Engineer: What is the target?

Analyst: A non-specific serine/threonine protein kinase from flowering plants (Mesangiospermae), possibly just one domain of it. The site is a largely helical surface combining nonpolar side chains with some charged and polar ones.

Engineer: The target sequence is: MQALLKLVADCSVVALNPSRKDSINDSPLKIALFSLAKMCAHPPCRQCLRSSELFPVIGRLRQSPEPTIANYASVIISKTSEA

The starting design, a 94-residue minibinder, is: NNEEEEDEIIREMLIELILELLEELFEDISEEDLEELLRFLREMSIRELIRLYRALYSAFIEFIAEQRRRRARLAAFAARVDSKSSRAARRKHQ

Computed backbone of the complex, before any changes:
Amino acid sequence: MQALLKLVADCSVVALNPSRKDSINDSPLKIALFSLAKMCAHPPCRQCLRSSELFPVIGRLRQSPEPTIANYASVIISKTSEA
Amino acid sequence: NNEEEEDEIIREMLIELILELLEELFEDISEEDLEELLRFLREMSIRELIRLYRALYSAFIEFIAEQRRRRARLAAFAARVDSKSSRAARRKHQ
Repeated sequence: MQALLKLVADCSVVALNPSRKDSINDSPLKIALFSLAKMCAHPPCRQCLRSSELFPVIGRLRQSPEPTIANYASVIISKTSEA
Repeated sequence: NNEEEEDEIIREMLIELILELLEELFEDISEEDLEELLRFLREMSIRELIRLYRALYSAFIEFIAEQRRRRARLAAFAARVDSKSSRAARRKHQ
């Protein structure tokens, strides 16, 4: 969980930079977010995500201009808001 | 070019390992999801693929260990409840 969140956080610095180059590859971020979204099916994973200091990054990624990133981030936020 | 061909073999091996790991972690990955994931993976460098694999494997180990520990606690609790219920039922019949 933490290693995936760290990867997301590191990639998000570039992904959320409005001055970023168009050639920068977001594929690692997309796969990591997909994986986290799938892991949110499990209550222990949701709880782990909510408690991490890196979790707020996922909320910020909902503002990404890349639809795949924004959609995965929204799914994670929605699932982690469930009981 | 041997170096370029070897790199492509390594990339394909890493991509297969990552997909296998994802399918083991997540029972509900659709064919559409796999096709999209493959497109993403093919855009990644060997260095990025290695980092992603390590991150996914670490999550797999952490998740499986936690689920096993949780299942063992629930099974032990359920056995205690069933044992107490059986003793109580036997006392009622005596």

How do they meet?

Analyst: The structures and effects here all come from computer prediction, with no experimental confirmation. The binder's second helix and flanking loops lie along the target from N25 to M39. Its third helix runs past the target's D10, L7 and L4 toward H42 and C45. This design is the first parent, and a mutant replaces the parent only if predicted to be better.

Engineer: Assume E43A, M44Q, L56E and E66Y are introduced together. Is binding predicted to drop?

Analyst: Yes, sharply, and the mutant has no reliable placement on the target. In the parent, E43 hydrogen-bonds to the target's N25 and S27, M44 rests against S27 and P28, L56 meets L4, and E66 has no steady partner. Putting a charge against a leucine could be costly, but no single substitution can be blamed.

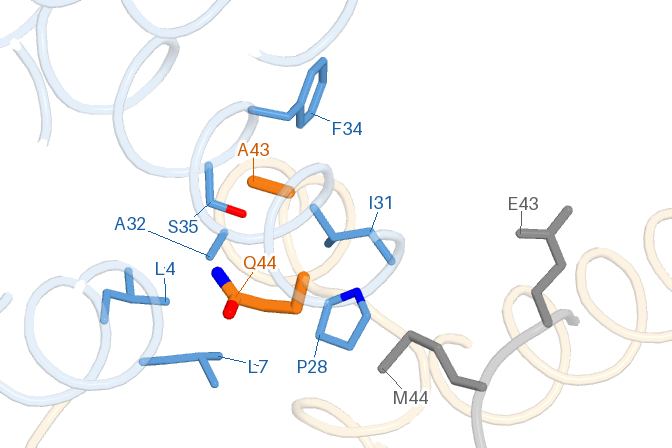
M44Q and E43A are laid onto the parent's pose near target P28 and I31, with old side chains gray, new ones orange and target residues blue. In every panel, a dashed line is a polar contact in that particular model; only those that persist from model to model count as bonds in the text.

Engineer: Does E66M alone make a better or a worse binder?

Analyst: Neither; predicted binding stays comparable. Methionine gives this third-helix position nonpolar contacts with the target's P44, C45 and C48, and the binder's R51 draws closer to D10. The chemistry looks suitable, but the added contact brings no clear gain, so the parent stays.

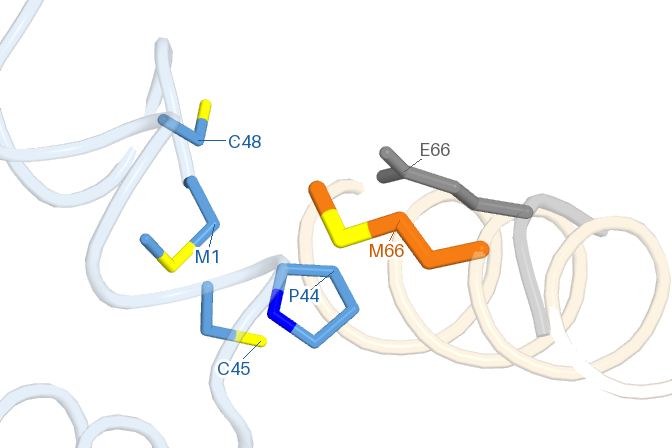
E66M is shown with target P44, C45 and C48.

Engineer: Does Q67I tend to improve or spoil binding?

Analyst: It is predicted to do neither. Glutamine and isoleucine both only graze the target's H42, although the binder's F63 picks up M39. The substitution is not retained.

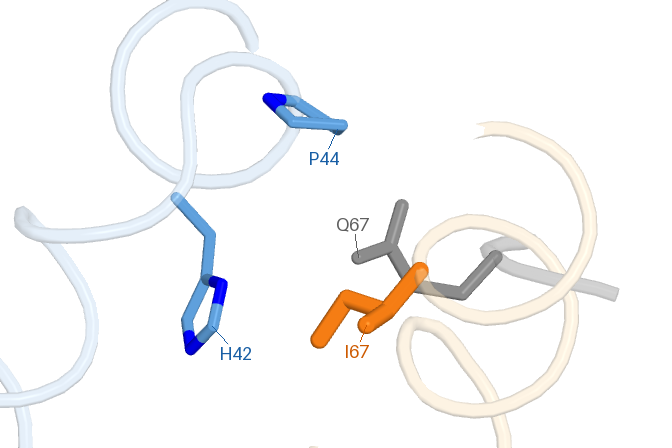
Q67I is shown with target H42 and P44.

Engineer: Do L37R, F40A, E48V and R51Y together disrupt association?

Analyst: Yes, predicted association is severely disrupted, with no dependable bound arrangement. The parent's L37 and F40 cover the target's I31, with L37 also on F34. E48 lies against P28, and R51 touches L7 and forms a salt bridge with D10. Losing nonpolar cover and a charge pair at once is a plausible cause, though their shares are unknown.

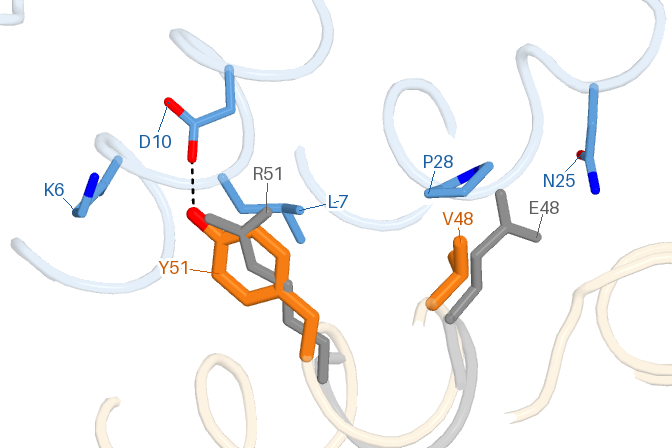
R51Y and E48V are shown with target L7, D10 and P28.

Engineer: Give me a call on D33E: keep, cut, or indifferent?

Analyst: Keep; predicted binding improves. In the second helix, D33 lies against the target's F34. Glutamate preserves that contact and adds a salt bridge to the target's K38, which already pairs with the binder's D28. The extra methylene probably brings the same negative charge within reach of the lysine. This mutant becomes the parent.

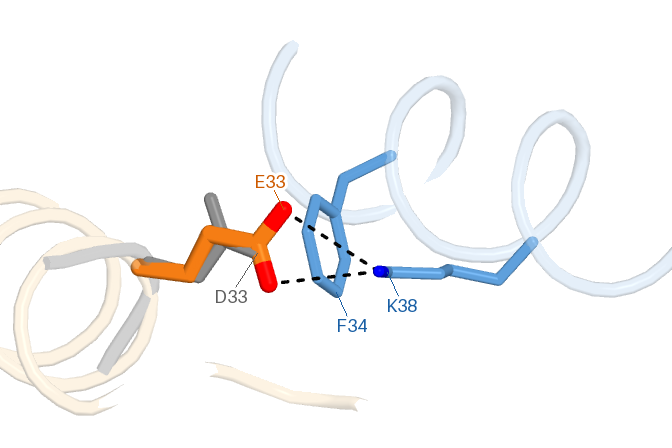
D33E is shown with target F34 and K38.

Engineer: How does binding shift, if at all, with E43K?

Analyst: It doesn't shift appreciably in the prediction. Lysine gives up the hydrogen bond to the target's S27 but keeps the backbone bond to N25, while the binder's Q67 settles against H42. A backbone bond needs no particular side chain, which may be why charge reversal is tolerated. E43 stays.

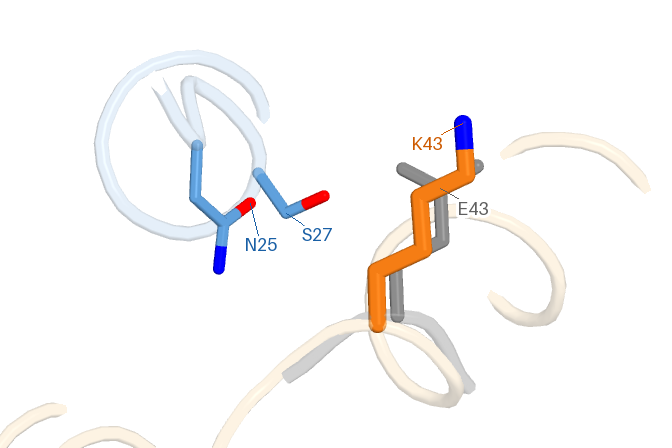
E43K is shown with target N25 and S27.

Engineer: Assume F40E is introduced. Is binding predicted to drop?

Analyst: No, it is predicted to stay level. F40 lies against the target's S27, K30 and I31, and its backbone bonds to S27. Glutamate keeps all that and adds a salt bridge to K30 and a hydrogen bond to S27, while the binder's E43 loses its own bond to that serine. The polar gains may simply offset this and the missing ring. The parent is unchanged.

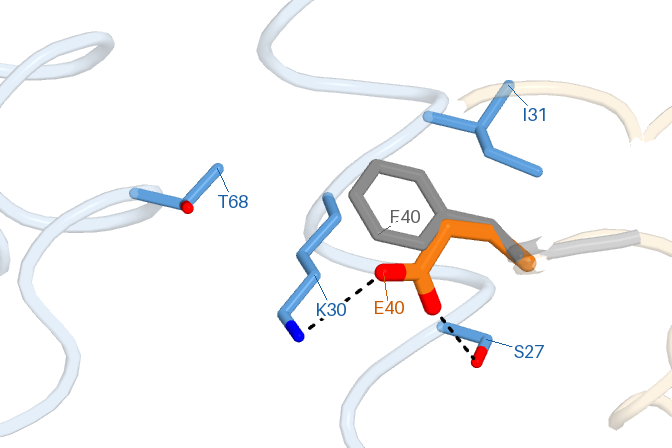
F40E is shown with target S27, K30 and I31.

Engineer: Is the M44L mutant a better or a worse binder?

Analyst: A worse one, by prediction. From the loop after the second helix, leucine still touches the target's S27 and P28 and now reaches I31 too. However, the binder loses the backbone bond from F40 to S27 and the bond from E62 to the backbone of M1. The branched side chain may seat the binder less well than flexible methionine, so M44 stays.

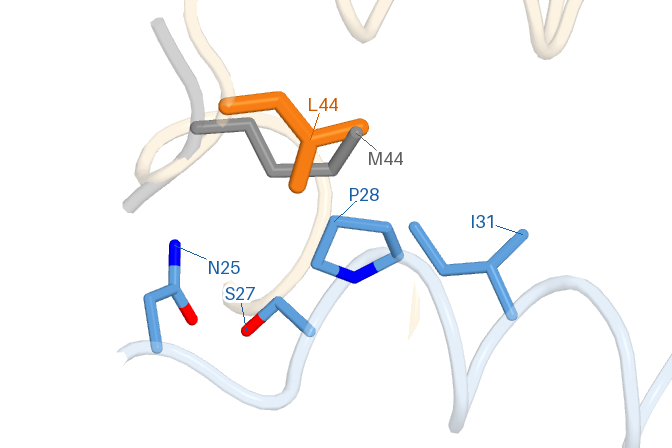
M44L is shown with target S27, P28 and I31.

Engineer: Does L25M tend to improve or spoil binding?

Analyst: It is predicted to improve it, and this mutant is the new parent. The binder's L25, in the first helix, has no steady target contact, and methionine only brushes the target's M39. A longer, pliable side chain might fit this edge better, but so faint a contact doesn't really explain the gain.

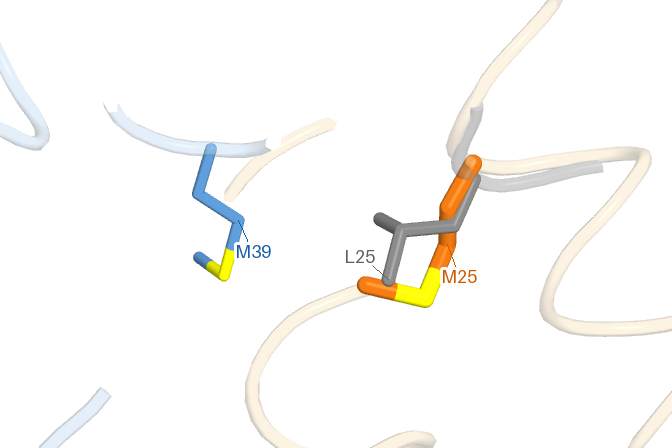
L25M is shown with target M39.

Engineer: Does L52W disrupt association?

Analyst: Yes, predicted association suffers badly. L52, in the third helix, sits against the target's I31. Tryptophan also reaches L7 and A32, and the binder's F63 and I64 gain contacts farther along. But D28 loses its backbone bond and close fit to the target's K38, and F40 loses its backbone bond to S27. The bulky ring probably wedges the binder out of position. L52 stays.

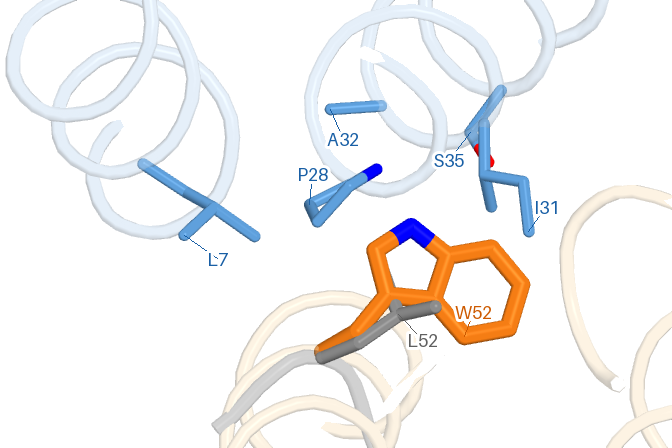
L52W is shown with target L7, I31 and A32.

Engineer: What is the call on F40Y: keep, cut, or indifferent?

Analyst: Indifferent; predicted binding is flat. Tyrosine reproduces phenylalanine's contacts with the target's S27, K30 and I31, including the backbone bond, and its hydroxyl finds no steady partner. The parent keeps F40.

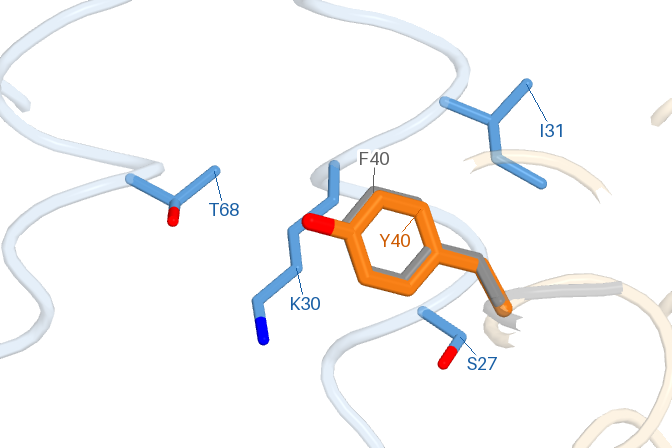
F40Y is shown with target S27, K30 and I31.

Engineer: How does binding shift with D28E, E33Y, L52P and E62L combined?

Analyst: Predicted binding shifts far downward, and no trustworthy complex emerges. In the parent, D28 and E33 both pair with the target's K38, L52 meets I31, and E62 skims M1. Tyrosine cannot form the salt bridge, and proline tends to break helices. Either could contribute, but this mutant doesn't separate the substitutions, and none is kept.

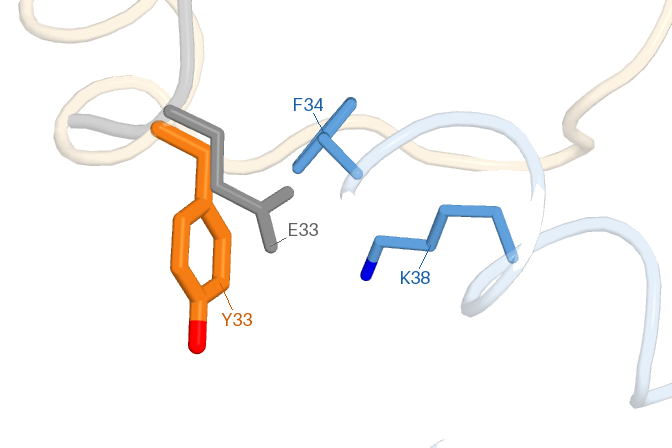
E33Y is shown with target F34 and K38.

Engineer: Assume F26G, L37F, L41P and A55V go in together. Is binding predicted to drop?

Analyst: Yes, steeply. The loop residue F26 lies across the target's S35, K38 and M39, whereas glycine makes only glancing contacts. F37 and P41 keep their predecessors' partners, and V55 adds L7 to A3 and L4. The binder's L22 and M25 move in, but D28 loses its salt bridge to K38 and E48 leaves P28. The missing ring and a proline in the second helix are both suspects, neither isolated. The parent stands.

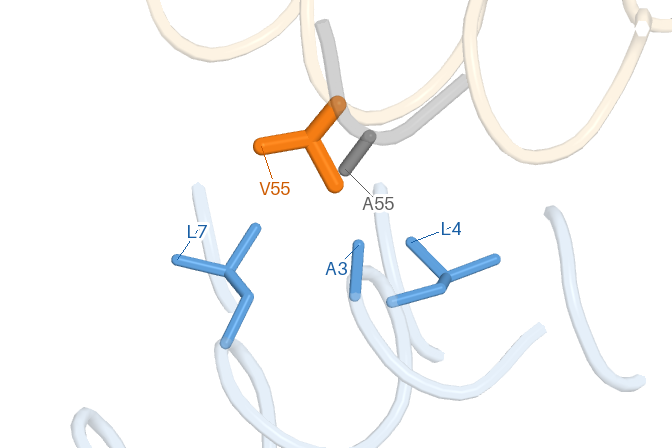
A55V is shown with target A3, L4 and L7.

Engineer: Do F63M, E66M, Q67I and R70F together make a better or a worse binder?

Analyst: A better one, as predicted, and it becomes the parent. All lie in the third helix. M63 keeps phenylalanine's contacts with the target's H42 and C45 and adds M39. M66 extends from P44, which E66 touches in this parent, to C45 and C48. I67 meets H42 and F70 covers P43 and P44, where neither predecessor holds steadily. The binder's A59 also gains L4.

A continuous nonpolar face plausibly suits these prolines and cysteines. E66M and Q67I are each neutral alone in the starting design, so the gain may depend on the combination or on the other substitutions.

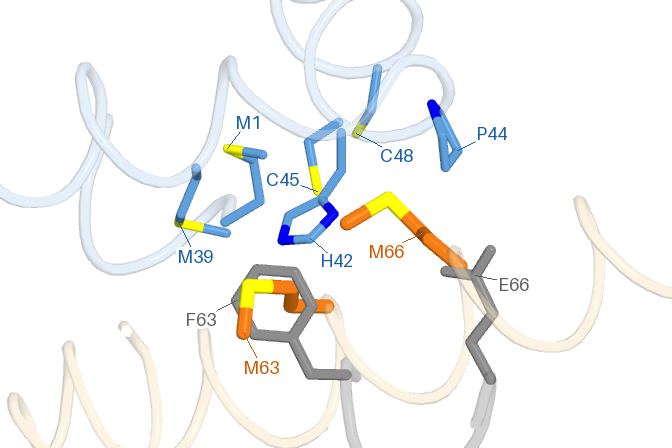
F63M and E66M are shown with target M39, H42, P44, C45 and C48.

Engineer: Does E36D tend to improve or spoil binding?

Analyst: Neither, according to the prediction. E36, in the second helix, only grazes the target's T68 and Y72, and the shorter aspartate has no steady partner. Those fringe contacts seem to matter little. E36 stays.

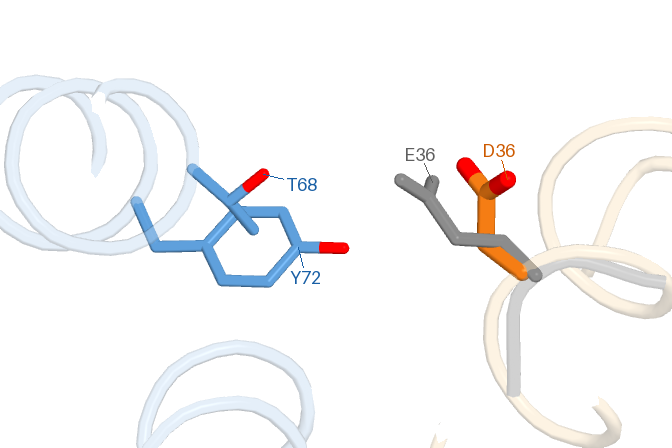
E36D is shown with target T68 and Y72.

Engineer: Does R90L disrupt association?

Analyst: No, predicted association is unaffected. This position is near the binder's C-terminus, where neither arginine nor leucine engages the target. It is not carried forward.

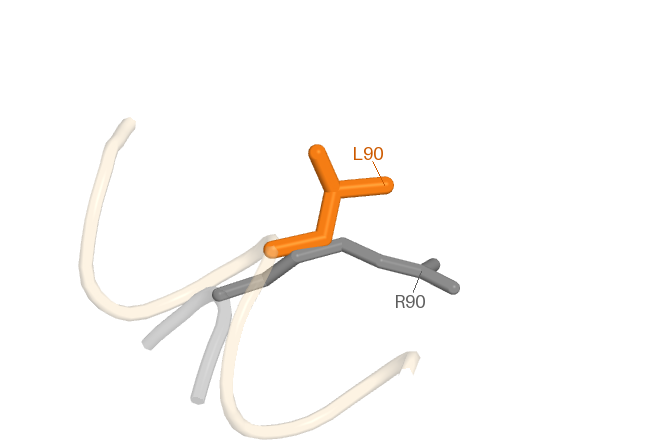
R90L is shown with no target residue close enough to draw.

Engineer: And E43K in the current parent: keep, cut, or indifferent?

Analyst: Indifferent; predicted binding is flat again. The hydrogen bond to the target's S27 goes and the backbone bond to N25 survives, reinforcing the idea that this side chain is secondary. The parent is unchanged.

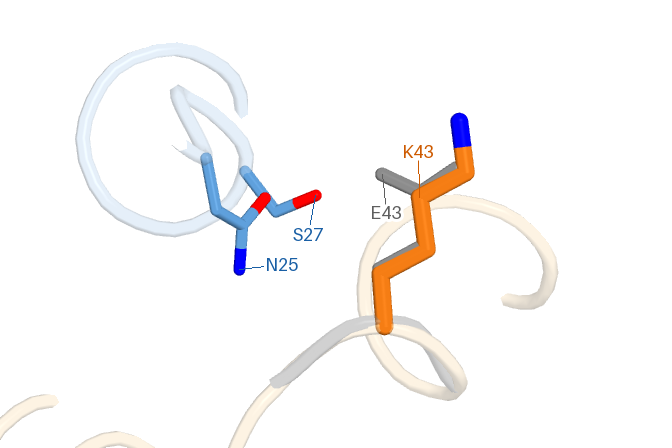
E43K is shown beside target N25 and S27.

Engineer: How does binding shift with F40E in this parent?

Analyst: Predicted binding holds steady. Glutamate keeps contact with the target's S27 and I31 and trades the ring's fit against K30 for a salt bridge. It again gains a hydrogen bond to S27 as the binder's E43 loses one. The exchange appears even, and F40 stays.

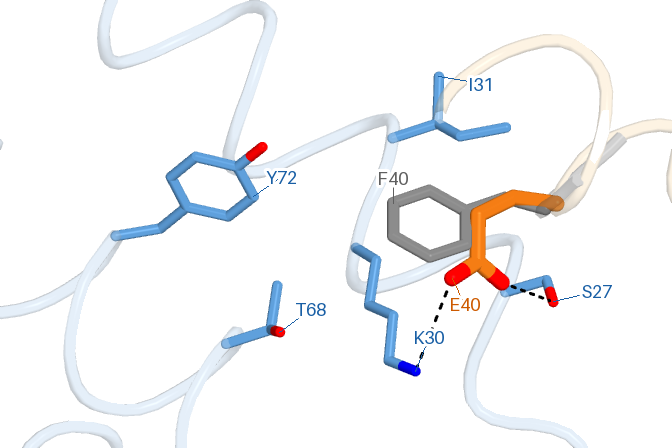
F40E is shown with target S27, K30 and I31.

Engineer: Assume F70N is introduced. Is binding predicted to drop?

Analyst: No, it is predicted to stay level. Asparagine loses the target's P43 but still touches P44. The ring therefore seems dispensable, and is unlikely to account alone for the gain from the combined third-helix substitutions. The parent remains.

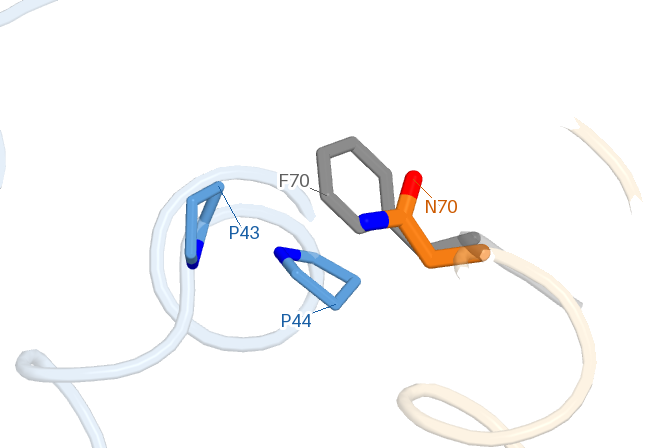
F70N is shown with target P43 and P44.

Engineer: Which design is best overall?

Analyst: The one carrying L25M, D33E, F63M, E66M, Q67I and R70F. It is predicted to bind far better than the start, with a confidently modelled interface.

Its sequence is: NNEEEEDEIIREMLIELILELLEEMFEDISEEELEELLRFLREMSIRELIRLYRALYSAFIEMIAMIRRFRARLAAFAARVDSKSSRAARRKHQ

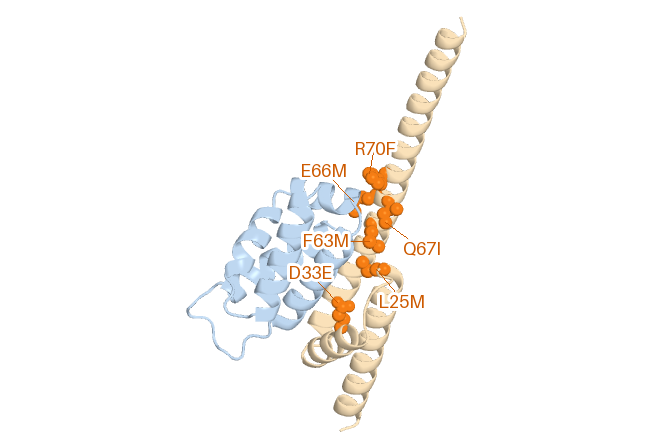
The whole final complex is shown with the target pale blue, the binder pale orange and side chains that differ from the start as orange spheres.

Engineer: What does this target want from a binder?

Analyst: The predictions favor nonpolar cover over the target's I31, F34 and M39, supplied by the binder's F26, I29, L37, L41 and L52, with A55, L56 and A59 against L4. Most of these are supported by contacts rather than single substitutions. They also favor acids near the target's K38, namely D28 and the longer glutamate at 33, and the best design retains R51 opposite D10. Methionine is preferred to leucine at binder positions 25 and 44. M63, M66 and I67, as part of a group, suit the target's patch from H42 to C48.

Binder positions 40, 43 and 70 accept varied side chains, with the backbone bonds from 40 and 43 preserved, while 36 and 90 seem to matter little. The predictions argue against tryptophan's bulk at 52 and against combinations that strip nonpolar cover, remove charge pairs or put proline in the interface helices. Extra contacts are a poor trade when they come with the loss of existing bonds to the target's S27 or K38 and nothing replaces them.